Interviewer: The target is an AraC family transcriptional regulator from Betaproteobacteria: MTLYSTFEAFKAAAEEEGFDEVLVREWGPLHETAEHEHPFDVRAQMVSGDFWLTLNGQTQHLKPGDTFRVPRHTRHSEKYGPAGATFWAARAN

The starting antibody Fv is: VH: QVQLVETGGGLVQPGGSLRLSCEASEIDISKNRMTWVRQAPGKGLEWVSLIRTVRPNVLSDSLKGRFTVSRDNSKNTMNLEMNSLRAGDTAVYYCARLRSSGLPEGAVWGQGTTVTVSS VL: AIQLTQSPSSLSASVGDRVTITCQATHDISNFLNWYQQKPGKAPKLLIYDAYKLQTGVPSRFSGSGFGTTFTFTISSLQPEDIATYFCHQDYDLPRIFGPGTKVEIK

Co-folded model of the target and the binder:
């Protein structure tokens, strides 16, 4: 379990693993997405708020400090809590 | 503050070559994704290339073989080498950091440098 | 590769009008869609990122919405300084292309 206290530390570790783009992603209150996919791998660390990620038939409730991955071409959907959520996201494009 | 400045534009004959440079201030090019975008007169924005911090640089498919992108970390510059130029390459060339890597910051663009290809 | 279209290609409206521009993508690009403003002789300026988020320092009359393939950019009350060309831009996949632009003028 590797948790990073700063964005810069998260970014450096993600780049060492071959992730070429690292972003702060912010989502508003109660935002939801339809099921979708993307052509890039994602590795992320929750920073604030609540996030429910559904993939592979399972829903995870993610809270600050939790990490998650979404491999490329993997169908998933997203729900965000009453305060929205922020996470650091690394993409391998 | 944060600034990108392009140089190297000019008038060139078809078949000629130019080297554009983008010098950054308050942005470390070695730690940022950097982009060239061009705009022909009266036309839209055309993505040209991306220099990445990890993984190979990417060029627009139509420009591969004629253009090359590189960086010089000691000078904090990004370069675009343009060869076999033709009239369709006439444009203002911008360097940009389109998406900040750290915070939800705005994109940063240079003022552009003009390349004119004519006989 | 992903292609973007915009409609209308140009429009003319009065000060105070509500202006709406649509961007269509050939593929589902989630919310990876941005909106830029470009005034003549100037570099583009980012207004909206991630489909709906207002960039810092951008007036609240600008907004965006959409997910998937259809995205909308709105100016709630057109001002004289909003005369510009507006471009959508996708950062879902490479190449990170721009839409063809919509020119906005005052009647």
């Amino acid at each position: 379990m590797t948790l990073y206290s700063t964005f810069e530390a998260f970014k450096a570790a993600a780049e060492e693993e071959g992730f070429d783009e690292v972003l702060v992603r912010e989502w508003g209150p109660l935002h939801e997405t339809a099921e979708h996919e993307h052509p890039f791998d994602v590795r992320a660390q929750m920073v604030s708020g609540d996030f429910w990620l559904t993939l592979n038939g399972q829903t995870q409730h993610l809270k600050p400090g939790d990490t998650f991955r979404v491999p490329r071409h993997t169908r998933h959907s997203e729900k965000y809590g009453p305060a929205g959520a922020t996470f650091w996201a690394a993409r391998a494009n | 503050q944060v600034q990108l400045v392009e140089t190297g534009g000019g008038l060139v004959q078809p078949g000629g070559s130019l080297r554009l440079s983008c010098e950054a201030s308050e942005i470390d090019i070695s730690k940022n994704r950097m982009t060239w975008v061009r705009q022909a007169p009266g036309k839209g924005l055309e993505w040209v290339s991306l220099i990445r911090t990890v993984r190979p640089n990417v060029l627009s498919d139509s420009l591969k073989g004629r253009f090359t992108v590189s960086r010089d970390n000691s000078k904090n510059t990004m370069n675009l080498e343009m060869n076999s130029l033709r009239a369709g390459d006439t444009a203002v060339y911008y360097c940009a950091r389109l998406r900040s890597s750290g915070l939800p910051e705005g994109a940063v663009w240079g003022q552009g440098t003009t390349v004119t290809v004519s006989s | 590769a992903i292609q973007l279209t915009q409609s209308p290609s140009s429009l003319s409206a009065s000060v105070g009008d509500r202006v709406t521009i649509t961007c269509q993508a050939t593929h589902d690009i989630s919310n990876f869609l941005n909106w830029y403003q470009q005034k003549p002789g100037k570099a583009p300026k980012l207004l909206i990122y991630d489909a709906y988020k207002l960039q810092t320092g951008v007036p609240s009359r600008f907004s965006g919405s959409g997910f998937g393939t259809t995205f909308t950019f709105t100016i709630s009350s057109l001002q004289p300084e909003d005369i510009a060309t507006y471009f959508c831009h996708q950062d879902y996949d490479l190449p990170r292309i721009f839409g063809p632009g919509t020119k906005v003028e005052i009647k």

Designer: All structures and binding effects here are predicted, not measured.

Interviewer: Numbering each chain sequentially, we begin with heavy-chain V to T at position 54 and R to L at position 99. V54 rests against target E15, G18 and D20, and R99 against target L23, near R25. Can this variant out-bind the parent, our starting design?

Designer: No, it is predicted to fall short. T54 only grazes its patch, L99 shifts to target E21, and heavy-chain R55 loses its salt bridge to target D20. Looser packing may be responsible.

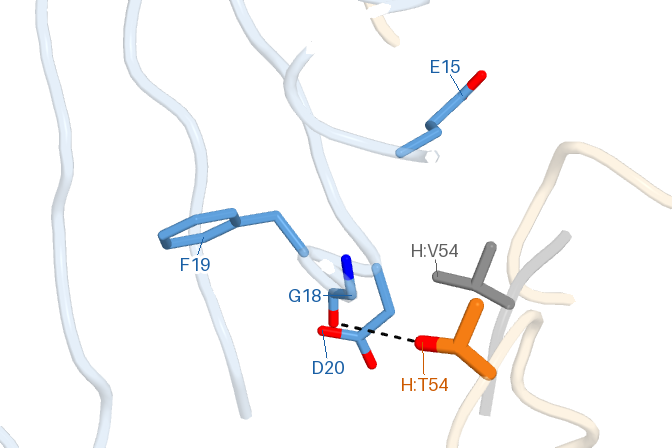
Heavy-chain V to T at position 54 (old side chain gray, new orange), with target E15, G18, F19 and D20 in blue. In every panel, a dashed line is a polar contact in that particular model; a bond that most other predictions lack is treated as absent in the text.

Interviewer: Next come heavy-chain N to D at position 57, without steady contact, and light-chain D to G at position 91 and R to Y at position 96. D91's backbone hydrogen-bonds to target R91, while R96 binds target E21 and N93. Good or bad for binding?

Designer: Good, by prediction, and this becomes the parent. G91 keeps the backbone bond, and Y96 keeps only the bond to N93. Removing a positive charge beside target R91 may outweigh the lost salt bridge, though no mutation is isolated.

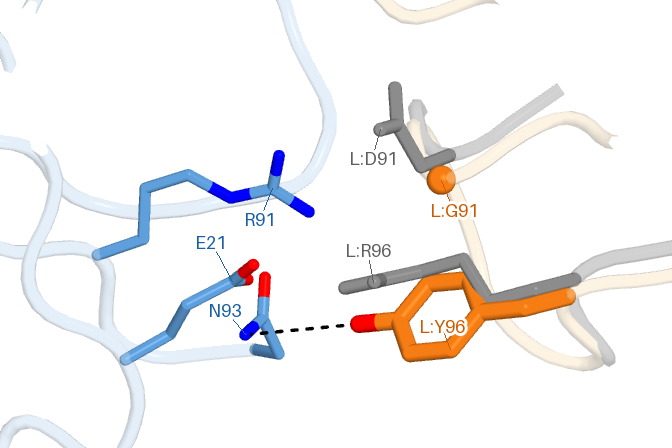
Light-chain R to Y at position 96 and D to G at position 91, with target E21, R91 and N93.

Interviewer: Take heavy-chain P to K at position 104, lacking steady contact, and light-chain L to F at position 94, which brushes target N93. Should I expect binding to hold, rise or fall?

Designer: It is likely to rise, and both carry forward. F94 sits against N93 while K104 stays unengaged, so the larger ring is a plausible contributor.

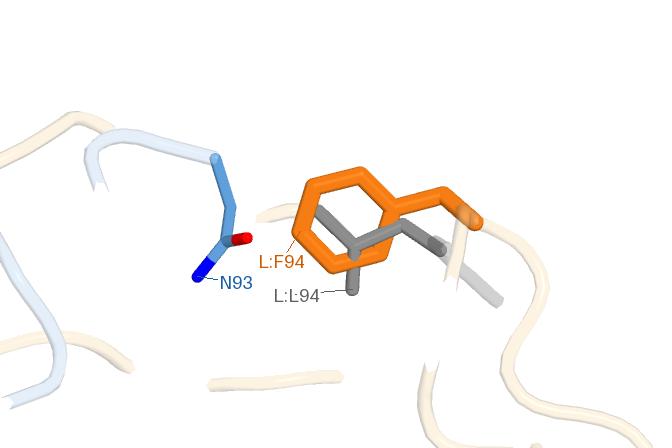
Light-chain L to F at position 94, with target N93.

Interviewer: Heavy-chain R55 lies against target G18, D20 and A92. Should R to T at position 55 count as a gain of binding?

Designer: No, as a predicted loss. Threonine skims G18 and D20, probably lacking reach, and heavy-chain R52 loses its hydrogen bond to target N93's backbone.

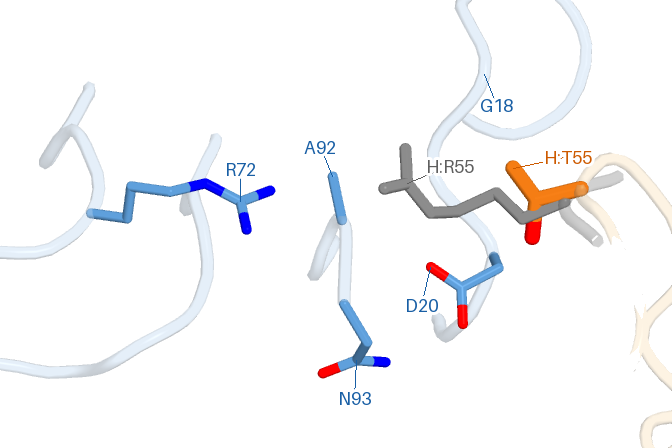
Heavy-chain R to T at position 55, with target G18, D20 and A92.

Interviewer: Light-chain F32 covers target R25 and R91, and light-chain K53 pairs with target E26. Can F to A at position 32 plus K to Y at position 53 beat the parent?

Designer: No, modelled binding drops. Y53 still contacts E26, but A32 loses touch, and light-chain G91 and Y92 lose their backbone bonds to target R91. The phenyl ring may help position that arginine.

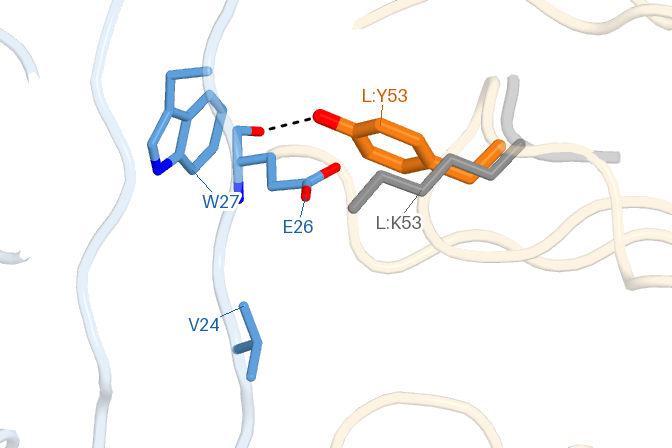
Light-chain K to Y at position 53, with target V24, E26 and W27.

Interviewer: Good or bad: heavy-chain R to L at position 55, on that same target G18, D20 and A92 patch, with light-chain Y to V at position 52, which grazes target E26?

Designer: Neither, in the predictions, so the parent stays. L55 packs against D20, and V52 has no stable contact. Leucine may suffice, or the mutations may offset each other.

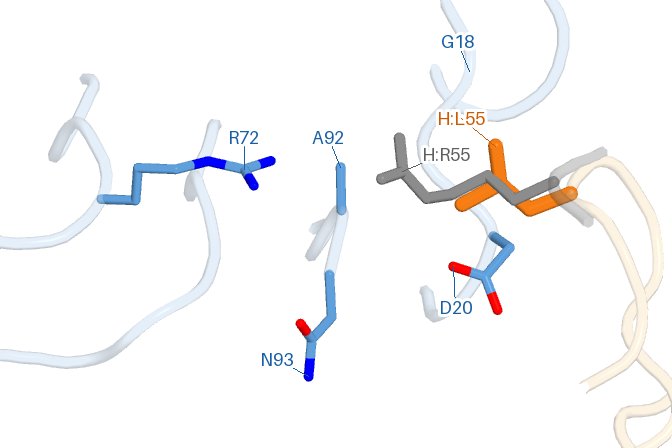
Heavy-chain R to L at position 55, with target G18, D20 and A92.

Interviewer: Heavy-chain R33 forms salt bridges with target D20 and E21, and light-chain S30 brushes target R25 and W27. What is expected from R to Y at position 33 with S to R at position 30?

Designer: A large predicted loss. Y33 hydrogen-bonds to target D20 and N93, and R30 reaches target H36 and E78. However, the salt bridges from heavy-chain R33 and R52 vanish, which the new contacts apparently cannot repay.

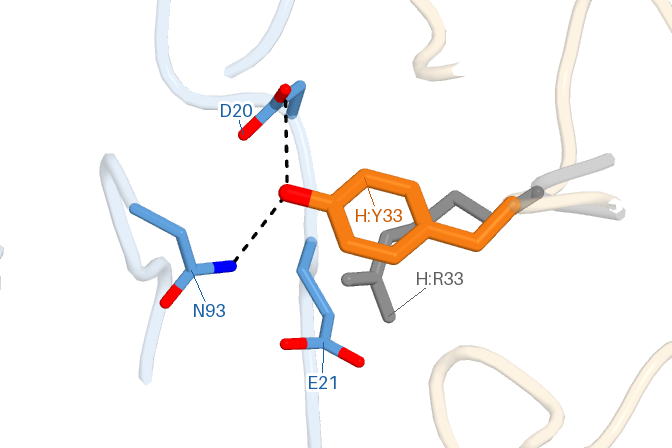
Heavy-chain R to Y at position 33, with target D20, E21 and N93.

Interviewer: Is heavy-chain R to K at position 33, facing those acids, a gain alongside heavy-chain S to T at position 101, which skims target K11 and V22?

Designer: No, computed binding falls sharply. T101 meets target L23, and K33 pairs only with target E21. Charge alone seems insufficient: arginine's broad, forked tip can span both acids.

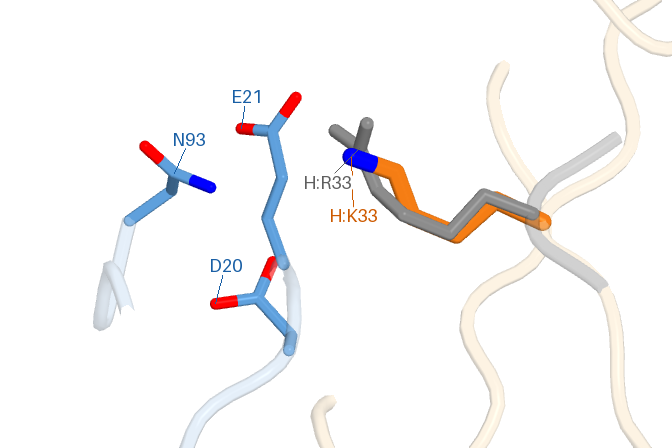
Heavy-chain R to K at position 33, with target D20, E21 and N93.

Interviewer: Heavy-chain L103 contacts target F7 and V24, and light-chain S30 lightly touches target R25 and W27. Can L to F at position 103 with S to E at position 30 out-bind the parent?

Designer: No, they tie in the model, and neither is kept. E30 gains a salt bridge to R25 while F103 merely grazes V24, perhaps an even trade.

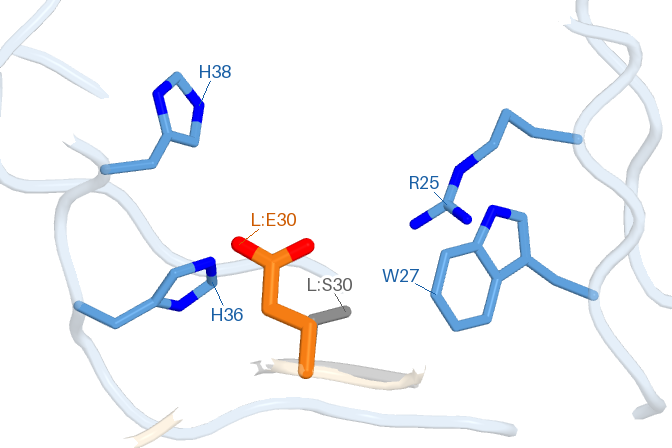
Light-chain S to E at position 30, with target R25 and W27.

Interviewer: This round combines heavy-chain R to P at position 99 with light-chain S to N at position 30 and Y to W at position 96. R99 leans on target L23, S30 brushes target R25 and W27, and Y96 brushes target R91 and N93. Good or bad?

Designer: Bad for predicted binding. N30 hydrogen-bonds to R25, but P99 and W96 make no lasting contact. Proline may also constrain its loop unfavorably.

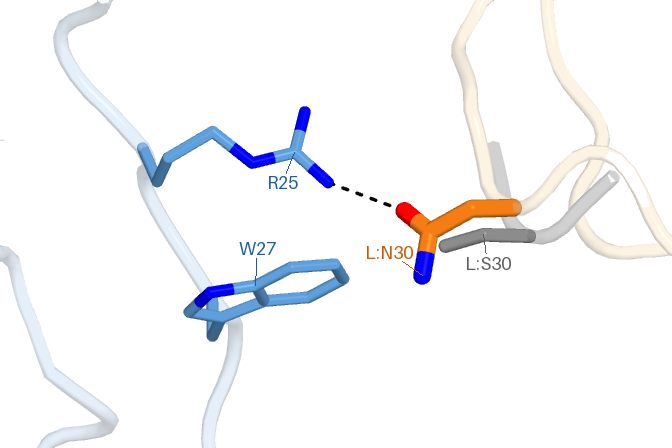
Light-chain S to N at position 30, with target R25 and W27.

Interviewer: Light-chain D93 rests on target P39. Is D to S at position 93 expected to keep, gain or lose binding?

Designer: Likely to keep it, and the parent stays. Serine hardly reaches P39, suggesting this contact matters little.

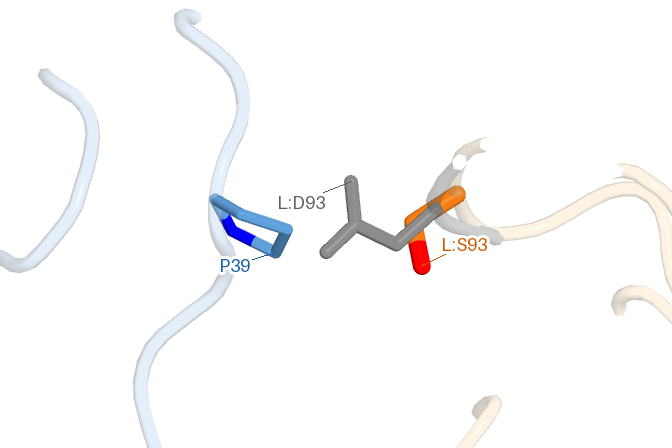
Light-chain D to S at position 93, with target P39.

Interviewer: Consider heavy-chain R to Y at position 55, R to K at position 99 and G to L at position 102. The arginines' contacts include target D20 and L23 respectively, and G102 bonds backbone to backbone with target V22. Is this a gain?

Designer: No, a large computed loss, with no reliable binding pose to explain it. Leucine might disrupt the close backbone pairing that glycine allows, but that is conjecture.

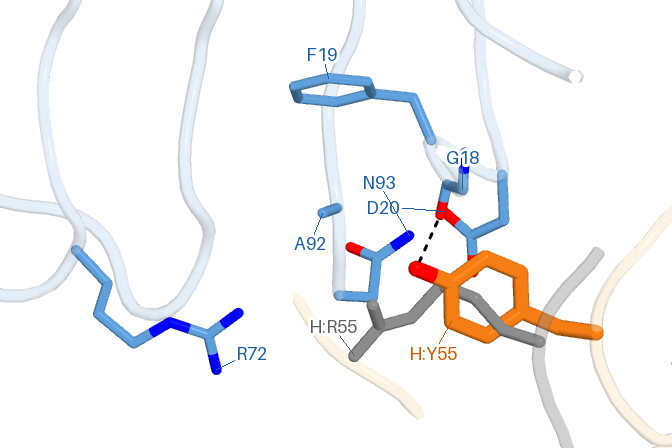
Heavy-chain R to Y at position 55, with target G18, D20 and A92.

Interviewer: Now heavy-chain R to P at position 52, with light-chain Y to L at position 92 and F to Y at position 94. R52 pairs with target D20, Y92 spans target E37 to F40, and F94 meets target N93. Can these beat the parent?

Designer: No, they are predicted to fall far short. P52 loses the salt bridge, L92 retains only target H38 and P39, and Y94 disengages. Heavy-chain R33 also loses its bridge to target E21, so the damage is probably shared.

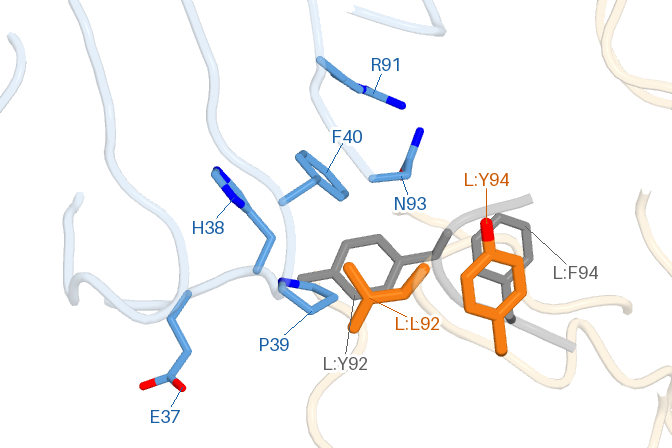
Light-chain Y to L at position 92 and F to Y at position 94, with target E37 to F40 and N93.

Interviewer: Good or bad: light-chain Y to S at position 52, where tyrosine just grazes target E26?

Designer: Good for predicted binding, and it becomes the parent. S52 makes no steady contact, and light-chain K53 loses its salt bridge to E26, so the contacts do not explain the gain.

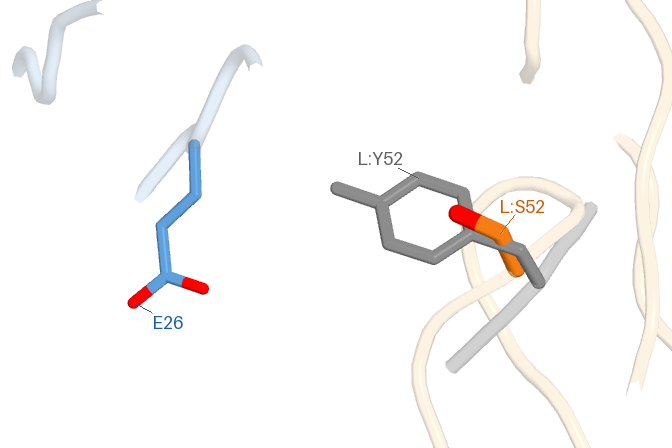
Light-chain Y to S at position 52, with target E26.

Interviewer: What should I expect from heavy-chain R to W at position 33 and R to K at position 99? R33 bridges target D20 and E21, and R99 touches target L23.

Designer: Likely a severe loss of binding. No dependable pose emerges, but tryptophan cannot form those salt bridges, consistent with the other replacements of R33.

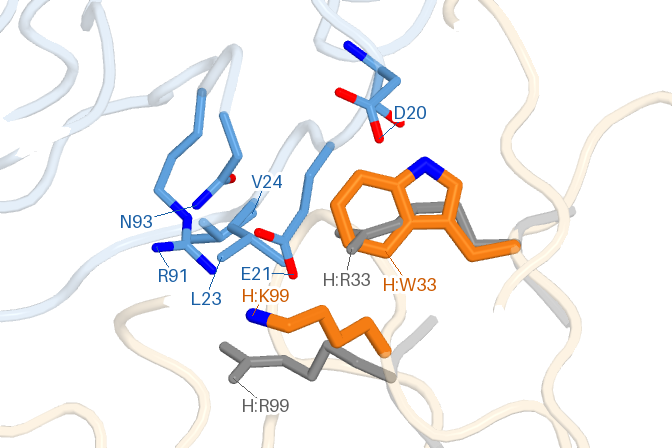
Heavy-chain R to W at position 33 and R to K at position 99, laid onto the parent's pose, with target D20, E21 and L23.

Interviewer: Take heavy-chain S to K at position 100, with light-chain D to S at position 93 and F to H at position 94. S100 skims target L23, while D93 and F94 rest on target P39 and N93. Should that count as a gain?

Designer: No, modelled binding weakens. K100 takes over L23 from heavy-chain R99, while S93 and H94 make only glancing contacts. Since S93 alone is neutral, suspicion falls on the other two.

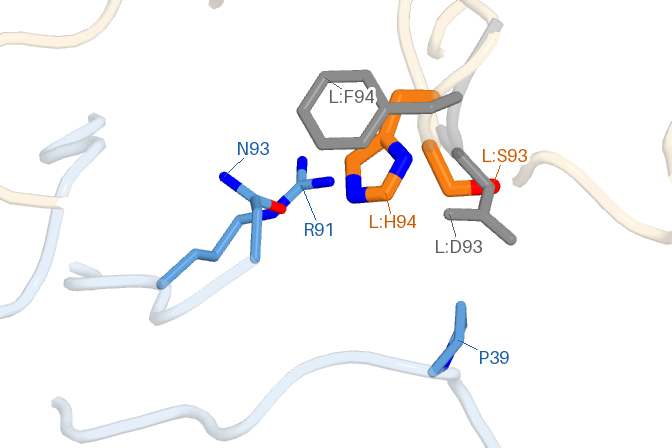
Light-chain D to S at position 93 and F to H at position 94, with target P39, R91 and N93.

Interviewer: Can light-chain F to L at position 32 with Y to S at position 96 out-bind the parent? F32 covers target R25, F40 and R91, and Y96 brushes target R91 and N93.

Designer: No, predicted binding is far weaker. L32 keeps only R25, and S96 loses contact. Aromatic bulk around target R91 seems important.

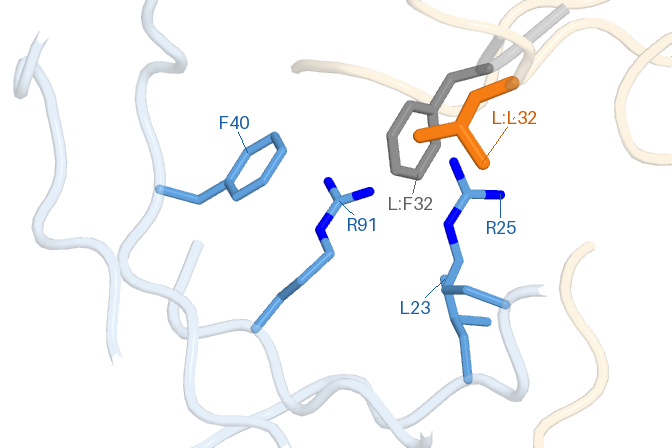
Light-chain F to L at position 32, with target R25, F40 and R91.

Interviewer: Light-chain Y92 lies across target H38, P39 and F40 and hydrogen-bonds to target E37, R91 and N93. Good or bad: Y to G at position 92?

Designer: Bad, by prediction. Glycine scarcely meets P39 and F40. Light-chain Y96 gains hydrogen bonds to target E21 and R91, apparently too little to replace the ring.

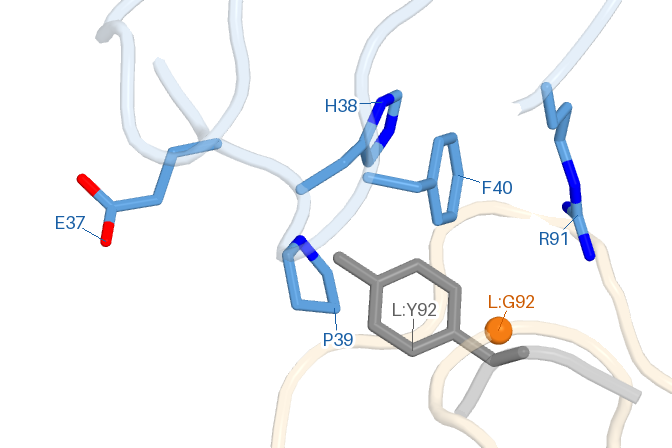
Light-chain Y to G at position 92, with target E37 to F40 and R91.

Interviewer: Which design is best overall?

Designer: The parent from round fourteen, predicted to bind far better than the start: VH: QVQLVETGGGLVQPGGSLRLSCEASEIDISKNRMTWVRQAPGKGLEWVSLIRTVRPDVLSDSLKGRFTVSRDNSKNTMNLEMNSLRAGDTAVYYCARLRSSGLKEGAVWGQGTTVTVSS VL: AIQLTQSPSSLSASVGDRVTITCQATHDISNFLNWYQQKPGKAPKLLIYDASKLQTGVPSRFSGSGFGTTFTFTISSLQPEDIATYFCHQGYDFPYIFGPGTKVEIK

Its modelled interface is confident, and it carries heavy-chain D57 and K104 with light-chain S52, G91, F94 and Y96.

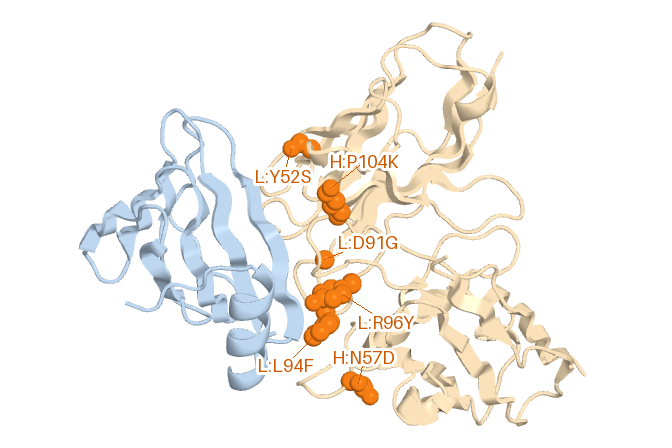
The final complex, with the target pale blue, the binder pale orange and side chains that differ from the start as orange spheres.

Interviewer: What does this target want from a binder?

Designer: The predictions favor arginine at heavy-chain position 33, spanning target D20 and E21. Less directly, they support heavy-chain R52, V54 and a side chain longer than threonine at 55 around D20, plus heavy-chain R99 against target L23.

On the light chain, they favor aromatic rings: F32 over target R25 and R91, Y92 across target H38 to F40, and probably F94 against target N93. Uncharged light-chain Y96 appears to suit target R91, and serine beats tyrosine at light-chain position 52.

They argue against shrinking the interface rings, putting proline at heavy-chain contact positions, or replacing heavy-chain R33, even with lysine, though much of that evidence comes from combined mutations.